# Minibinder variants against the response regulator SirA

The target is the response regulator SirA from an unclassified Bermanella.

Target sequence: MVSQSFDIQLNVINLRCPMPLLKTKQALSSMTAGQVIKVLCTDAGSWRDIPAFIDLTSHTLLSSEQRDEQYVFLIKKGD

Starting binder: SNYGGLSFKEIIDLAANIREDLKRLADFGSKNFKKKLLSLAIMLYNYLAAQIEENIHQGGLARKGKKLLAKYARLIEELKRLIAQ

Modelled complex:
Amino acid sequence: MVSQSFDIQLNVINLRCPMPLLKTKQALSSMTAGQVIKVLCTDAGSWRDIPAFIDLTSHTLLSSEQRDEQYVFLIKKGD
Amino acid sequence: SNYGGLSFKEIIDLAANIREDLKRLADFGSKNFKKKLLSLAIMLYNYLAAQIEENIHQGGLARKGKKLLAKYARLIEELKRLIAQ
């Protein structure tokens, strides 16, 4: 992906599991359907846990990317 | 971006919402799917237990947290049983 817009950025760098998941859920609950959140985290557990959780919801994982020991997710709020 | 921690109340509310999601999904999917649900439930149970201990002096919230912890324990037991079938 060359460029991708987002409405909200959530910085959960240096937070350990389950805090990145919990804060992502909190942020999504306050969003409007169709909005996109960019999540920045460093927790290796969250690399597996966030996509697994999103898969269980109406939200859509648009992308997941590992770059320079940082994990970046783009998630679209579902209905 | 607000990089602060979550309050004890926020942790309880979020964990309760996730527990309801996991409960709805417990009867679906493959054994591997249920193992993913179980892994997440155990991780959140352990975190919630630690948060309750740290916040035991917050009376009503601590009691609410303990009730939620019991719900997580029952969900974990149910998932283990479903996986064992």

Every structure and outcome here is a prediction drawn from a modelled interface, not a measurement.

## The N-terminal loop and the patch around target P18 and L22

The first variant combines L6V, E10Q and L40I, and the modelled interface deteriorates. In the starting binder, loop residue L6 rests against target M19, L22 and K23, E10 in helix 1 hydrogen-bonds to target Q26, and L40 in helix 2 grazes target L21 and F53. The variant cannot be placed reliably on the target, and the loss cannot be assigned to any one mutation. The starting binder remains the working design.

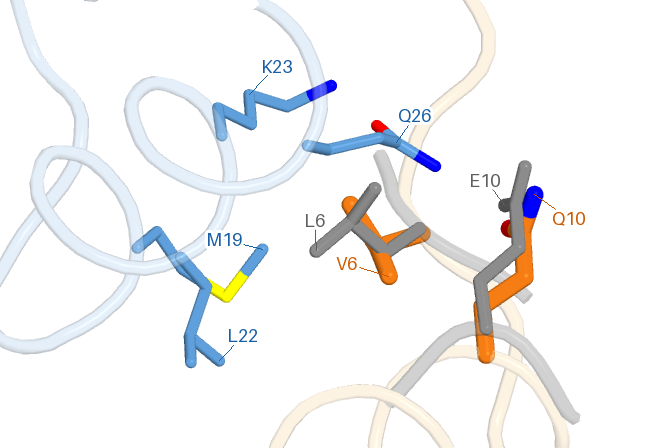
Binder L6V and E10Q, with old side chains in gray, new ones in orange, and target M19, L22, K23 and Q26 in blue. Here and below, any dashes link polar atoms that lie close in one sampled model; some don't hold up in repeat predictions, and the text doesn't count them.

With G4L and Y47L, the modelled interface also deteriorates. Binder G4, in the loop, makes a backbone hydrogen bond to target K23, while Y47 in helix 2 covers target P18 and L22. Leucine could restrict a loop shape that glycine allows, or cover less surface than an aromatic ring, but there is no dependable pose to check either idea against. Neither mutation is kept.

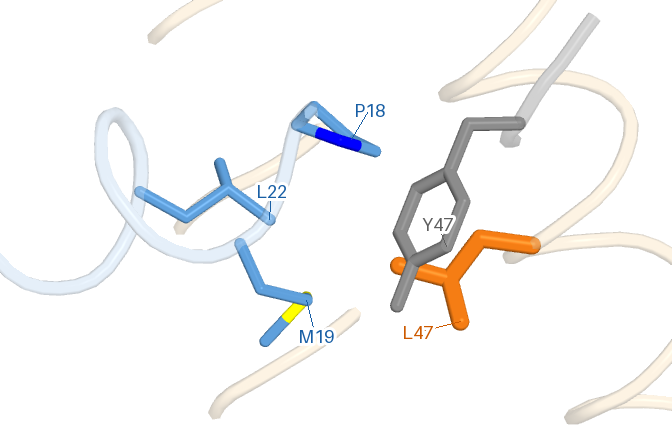
Binder Y47L beside target P18, M19 and L22.

Pairing G5E with L14D makes the modelled interface deteriorate, so the working design stands. Binder G5 only brushes target K23 from the loop, whereas L14 in helix 1 lies against target L22, K25 and Q26. A short, charged aspartate may be costly to bury there, although the variant's placement is uncertain and the lost glycine could matter too.

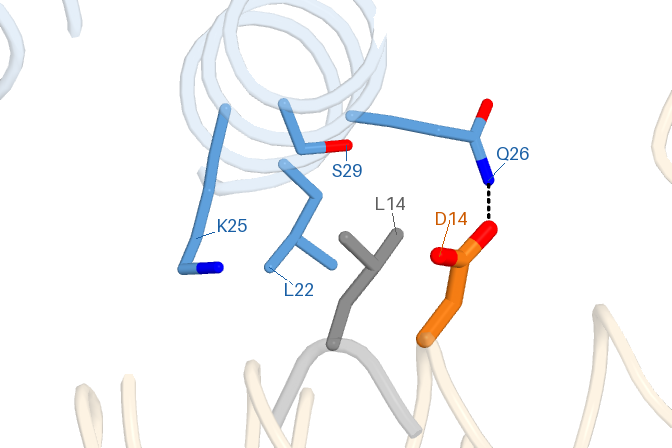
Binder L14D with target L22, K25, Q26 and S29.

A15I, M43L and Y47F come together, and the modelled interface improves. In binder helix 1, A15 has no consistent contact, but I15 reaches target L22. In helix 2, L43 keeps methionine's contacts with target C17 and P18, and F47 adds target M19 to tyrosine's P18 and L22. Fuller nonpolar coverage of this hydrophobic patch is a plausible reason, with no single mutation isolated. All three enter the working design.

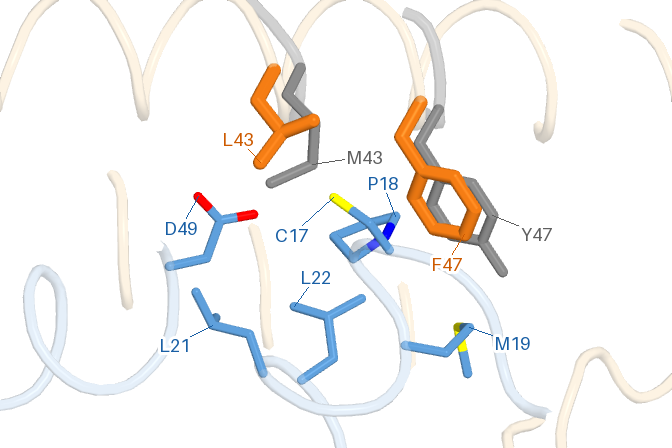
Binder Y47F and M43L among target C17, P18, M19, L21, L22 and D49.

Under binder mutations L22R, L44R and F47A, the modelled interface deteriorates sharply. The binder's own L22, in helix 1, makes only glancing contact with target L56. In helix 2, L44 sits on target P18, and F47 spans target P18, M19 and L22. No trustworthy pose emerges, perhaps because the variant removes a ring and puts two charges in hydrophobic surroundings. It is set aside.

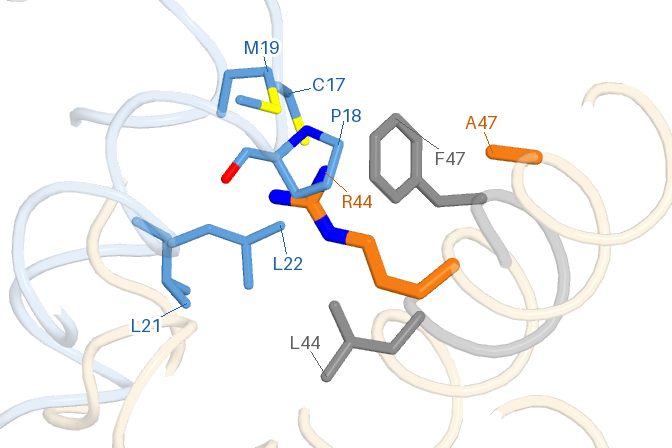
Binder F47A and L44R, laid onto the earlier design's pose, with target C17, P18, M19, L21 and L22.

## The helices facing target K25 and L56

The next variant carries L14I and F33Q, and the modelled interface improves. Binder I14 meets the same target residues as leucine: L22, K25 and Q26. In helix 2, Q33 only skims target L56, against which F33 was packed, and binder N17 loses its hydrogen bond and packing with target K25. These thinner contacts do not explain the gain. Both mutations are carried forward.

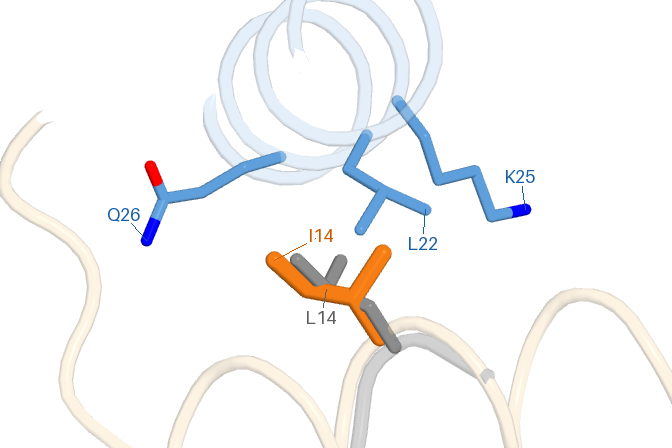
Binder L14I next to target L22, K25 and Q26.

L6Q with I18T leaves the modelled interface about the same. Binder Q6 keeps the contacts that L6 now has with target M19 and K23. In helix 1, I18 touches target K25 and F53, but the smaller T18 reaches only K25. Elsewhere, binder N17 regains its hydrogen bond to target K25, and binder Q33 and L44 settle against target L56 and L22, respectively. Binder I14 loses target K25, and I15 loses target L22. Gains and losses may cancel, and the working design is unchanged.

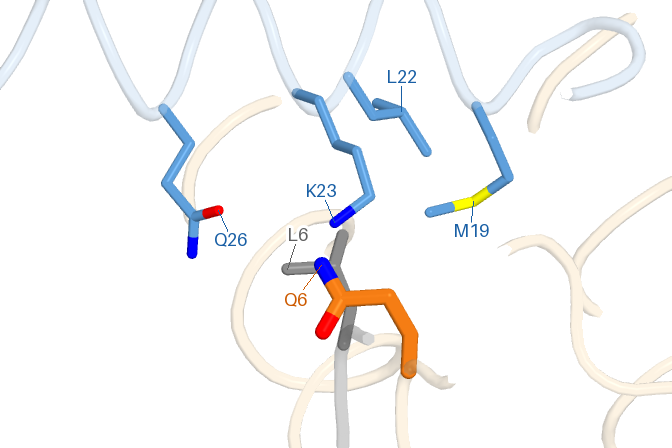
Binder L6Q near target M19, L22, K23 and Q26.

On its own, N17L makes the modelled interface deteriorate markedly. Binder N17, in helix 1, grazes target K25, and leucine only grazes target K25 and S29, while binder L40 gains contact with target L21. These small shifts do not account for so large a loss. One possibility is that a bulky hydrophobic side chain suits this polar rim poorly. Asparagine stays.

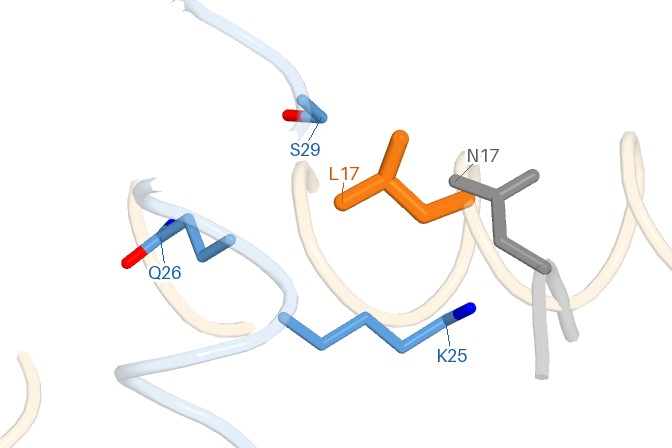
Binder N17L with target K25, Q26 and S29.

Binder L25A shortens a side chain in helix 1, and the modelled interface improves greatly. Alanine still touches target L56, as leucine did, and new contacts form elsewhere: binder D21 meets target F53, binder Q33 hydrogen-bonds to target D55, and binder L40 lies against target D49. The inference is that leucine's bulk was holding both binder helices away from this part of the target. A25 joins the working design.

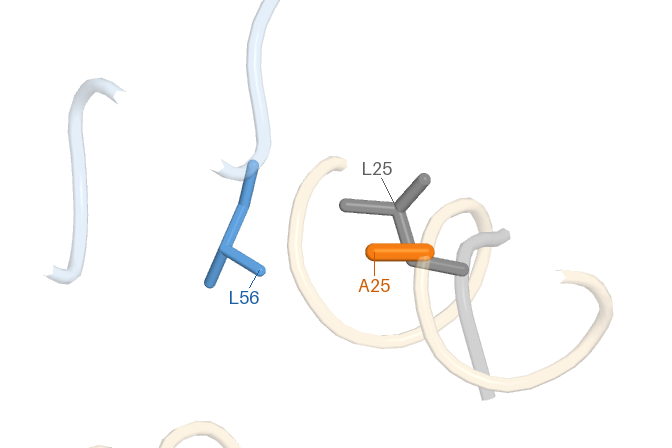
Binder L25A opposite target L56.

With I18K alone, the modelled interface deteriorates severely, and the mutation is dropped. Binder I18 nestles against target K25 and F53, whereas the lysine variant has no reliable placement. A long, positive side chain would probably be repelled by target K25 and poorly hydrated beside F53. The earlier tolerance of small, neutral threonine fits this reading.

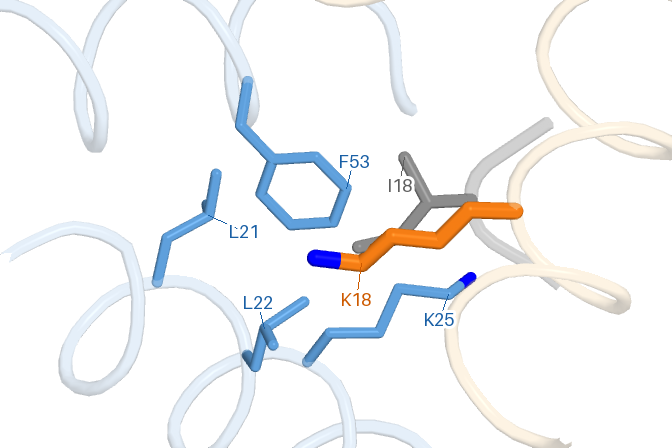
Binder I18K among target L21, L22, K25 and F53.

I14V produces no clear change in the modelled interface. Binder V14 is a carbon smaller than isoleucine but still reaches target L22, K25 and Q26, which suggests that a compact branched side chain is enough here. The working design keeps I14.

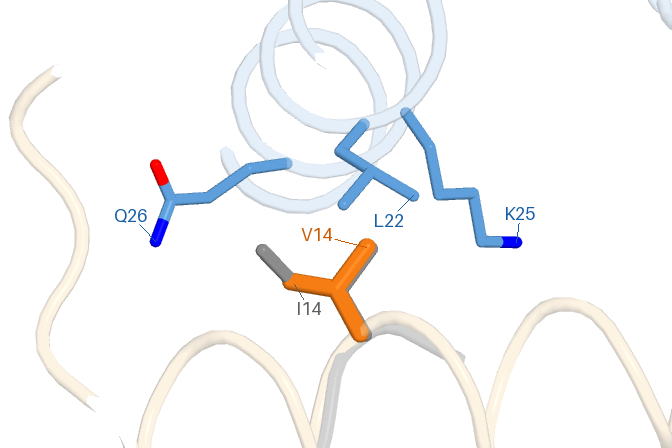
Binder I14V beside target L22, K25 and Q26.

After N17A, the modelled interface holds roughly steady, and N17 is retained. Both binder side chains make only marginal contact with target K25. The amide thus appears dispensable, and the loss with N17L more likely reflects what leucine adds than what asparagine supplies.

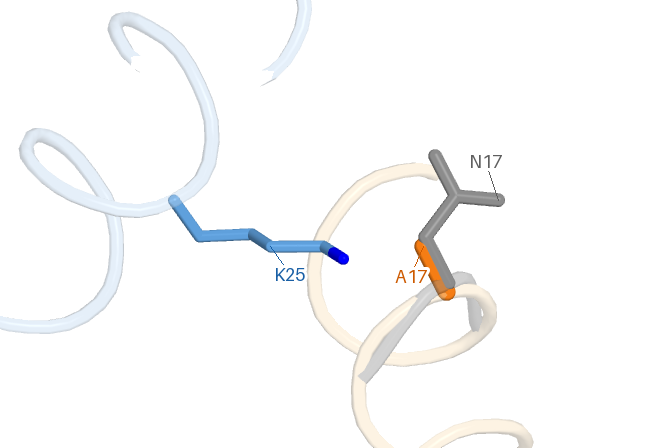
Binder N17A near target K25.

## The rim and the contacts near target D55

L6E and Q33E are introduced together, and the modelled interface deteriorates steeply. In the working design, L6 lies on target M19 and K23, and Q33 hydrogen-bonds to target D55. Neither glutamate holds a consistent target contact. Binder E33 may be repelled by the aspartate, and E6 may favor water over the methionine surface, but their shares cannot be separated. Both are discarded.

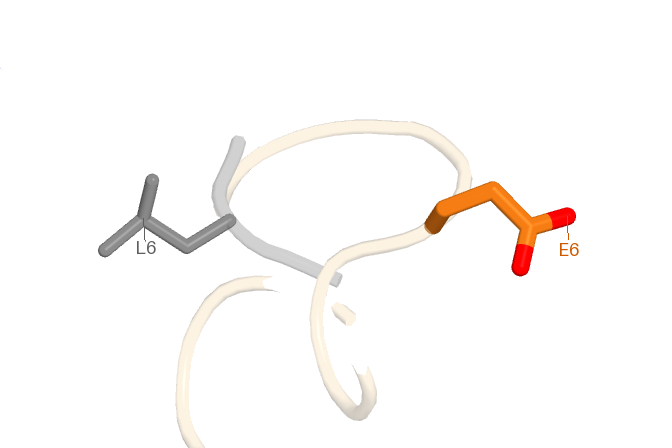
Binder L6E, with the old binder laid onto the new pose and no target residue close enough to be drawn.

Combining K9E, N17D and K35R leaves the modelled interface essentially unchanged. Binder positions 9 in helix 1 and 35 in helix 2 have no lasting target contact before or after. Binder D17, like asparagine, merely brushes target K25, so an opposite charge nearby does not by itself produce a salt bridge. None of these mutations is adopted.

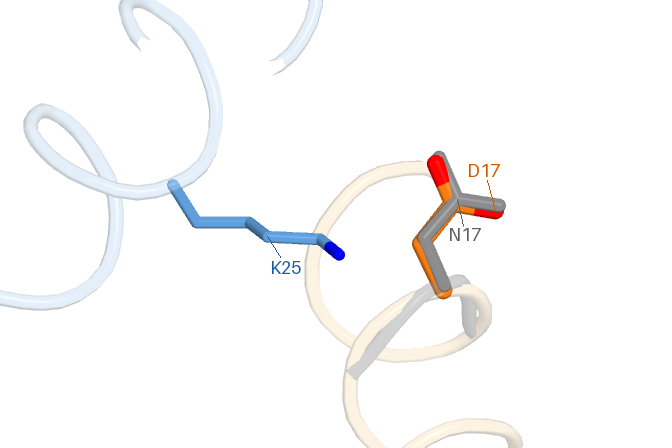
Binder N17D alongside target K25.

When L37A trims a side chain in helix 2, the modelled interface improves. Binder L37 presses on target L56, which alanine scarcely reaches. Binder Q33 now lies against that leucine and moves its hydrogen bond to the backbone of target D55, while binder L6 gains contact with target L22. As at binder position 25, less bulk opposite target L56 seems to let other residues seat better. The working design takes A37.

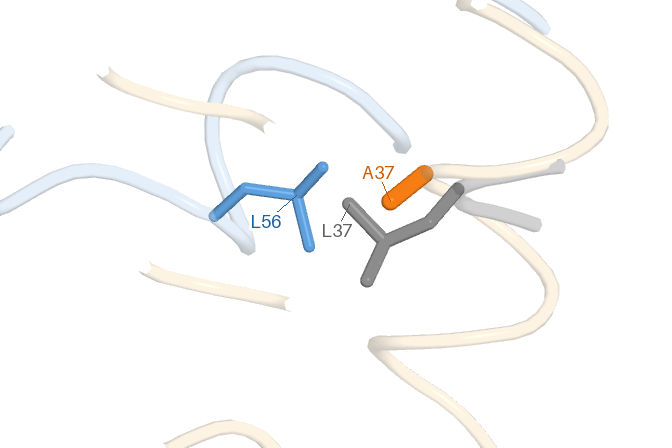
Binder L37A opposite target L56.

## The surface from target P18 to Q26

With N2P, I14T and I15A, the modelled interface stays about level. In the binder loop, P2 skims target L15 and R16, where N2 had no regular contact. Binder T14 keeps target L22 and K25 but gives up Q26, and A15 hardly reaches target L22, on which I15 rested. A hydrogen bond from binder E10 to target Q26 appears and may offset the reduced packing. The variant is not carried forward.

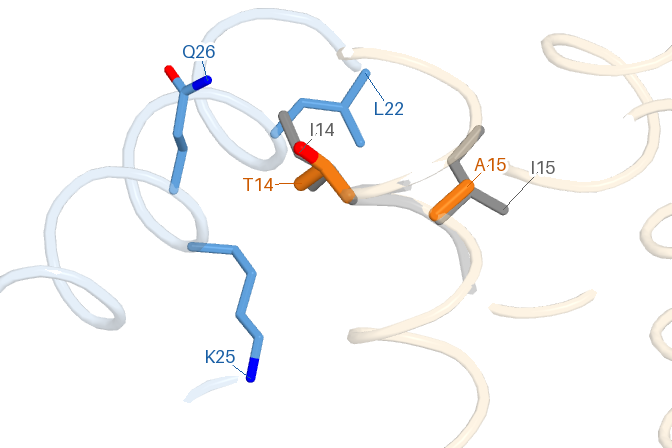
Binder I14T and I15A with target L22, K25 and Q26.

L6I plus F47Y makes little difference to the modelled interface. Binder I6 keeps target M19 but loses L22 and K23, while Y47 keeps target P18 and L22 but loses M19. In possible compensation, binder E10 hydrogen-bonds to target Q26 and binder D21 meets target T57. Either aromatic ring appears workable at position 47, and the working design retains L6 and F47.

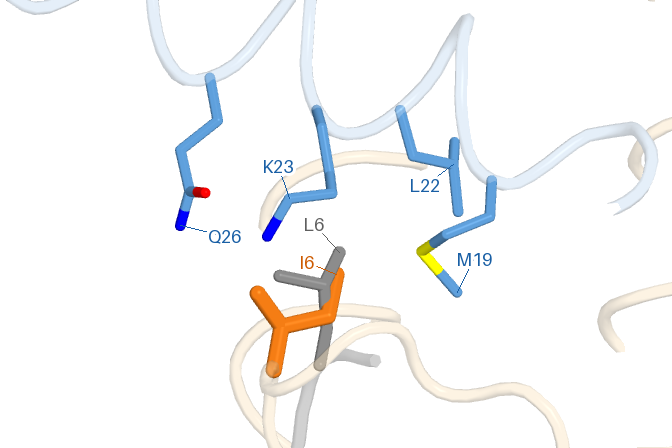
Binder L6I beside target M19, L22, K23 and Q26.

D21S, in helix 1, leaves the modelled interface much as it was. Binder D21 forms a salt bridge with target K25 and rests on target F53, whereas serine only grazes target F53, L56 and T57. The salt bridge may be worth little overall, since pairing charges costs them some of their hydration. D21 stays in place.

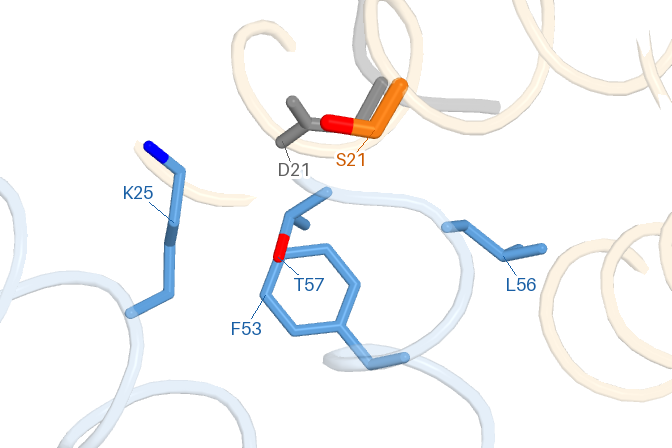
Binder D21S among target K25, F53, L56 and T57.

When D21N accompanies F47L, the modelled interface deteriorates strongly. Binder N21 keeps neither the salt bridge with target K25 nor the contact with F53. Binder L47 touches target C17 and P18 in place of the ring's P18, M19 and L22, and binder I15 also loses target L22. Because serine is tolerated at position 21, the missing ring is the likelier cause, though F47L is not tested alone. Neither mutation is kept.

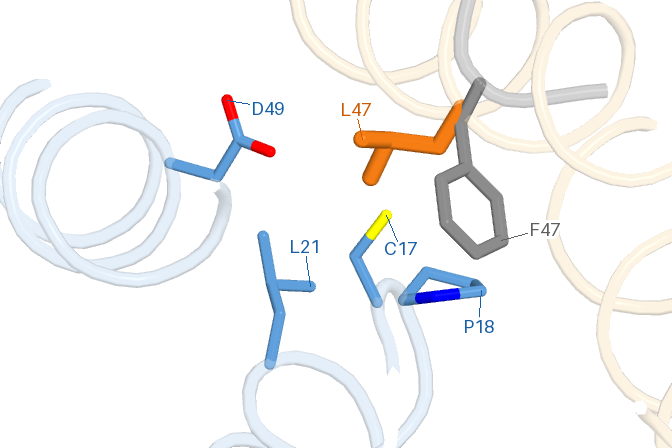
Binder F47L, with the old binder laid onto the new pose, near target C17, P18, L21 and D49.

## The whole interface

The best design overall is the working design carrying L14I, A15I, L25A, F33Q, L37A, M43L and Y47F. Its modelled interface is greatly improved over that of the starting binder, and it is predicted with confidence.

Final binder: SNYGGLSFKEIIDIIANIREDLKRAADFGSKNQKKKALSLAILLYNFLAAQIEENIHQGGLARKGKKLLAKYARLIEELKRLIAQ

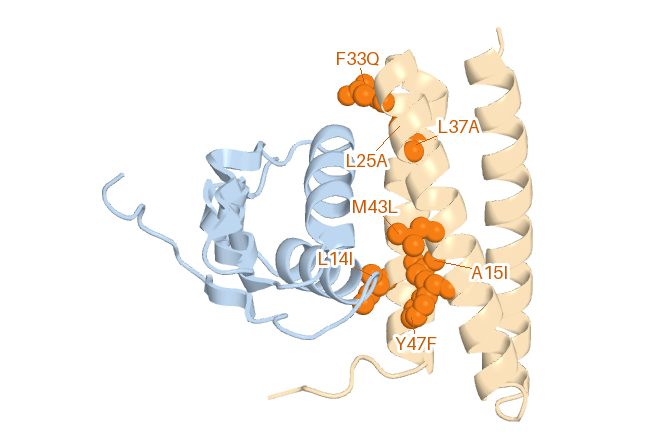
The whole final complex, with the target in pale blue, the binder in pale orange, and side chains that differ from the start as orange spheres.

The predictions favor nonpolar cover over target C17, P18, M19 and L22, supplied by binder L43, L44 and F47 together with L6 and I15. Position 47 appears to need an aromatic ring: phenylalanine and tyrosine both serve, while every variant with leucine or alanine there fares worse, always alongside other mutations. Binder position 6 accepts isoleucine or glutamine, and position 15 accepts alanine, in the combinations tried.

Along target L22, K25, Q26 and F53, the models prefer uncharged, branched side chains at binder positions 14 and 18. Isoleucine suits both, with valine or threonine tolerated at 14 and threonine at 18. Binder D21 pairs with target K25, but serine does about as well.

Opposite target L56, the predictions favor small side chains. Alanine at binder position 25 gives a large gain, and alanine at 37 adds to it, each as a single mutation. Around them, binder Q33 touches target L56 and hydrogen-bonds to the backbone of target D55. Binder K36 rests on target A52 and forms a salt bridge with target D55, and binder L40 covers target D49, A52 and F53.

The clearest things to avoid in the binder are lysine at 18 and leucine at 17, each predicted to be very damaging alone. With less certainty, because they occur only in combinations, the predictions also disfavor aspartate at 14, glutamate at 6 or 33, and arginine at 22 or 44.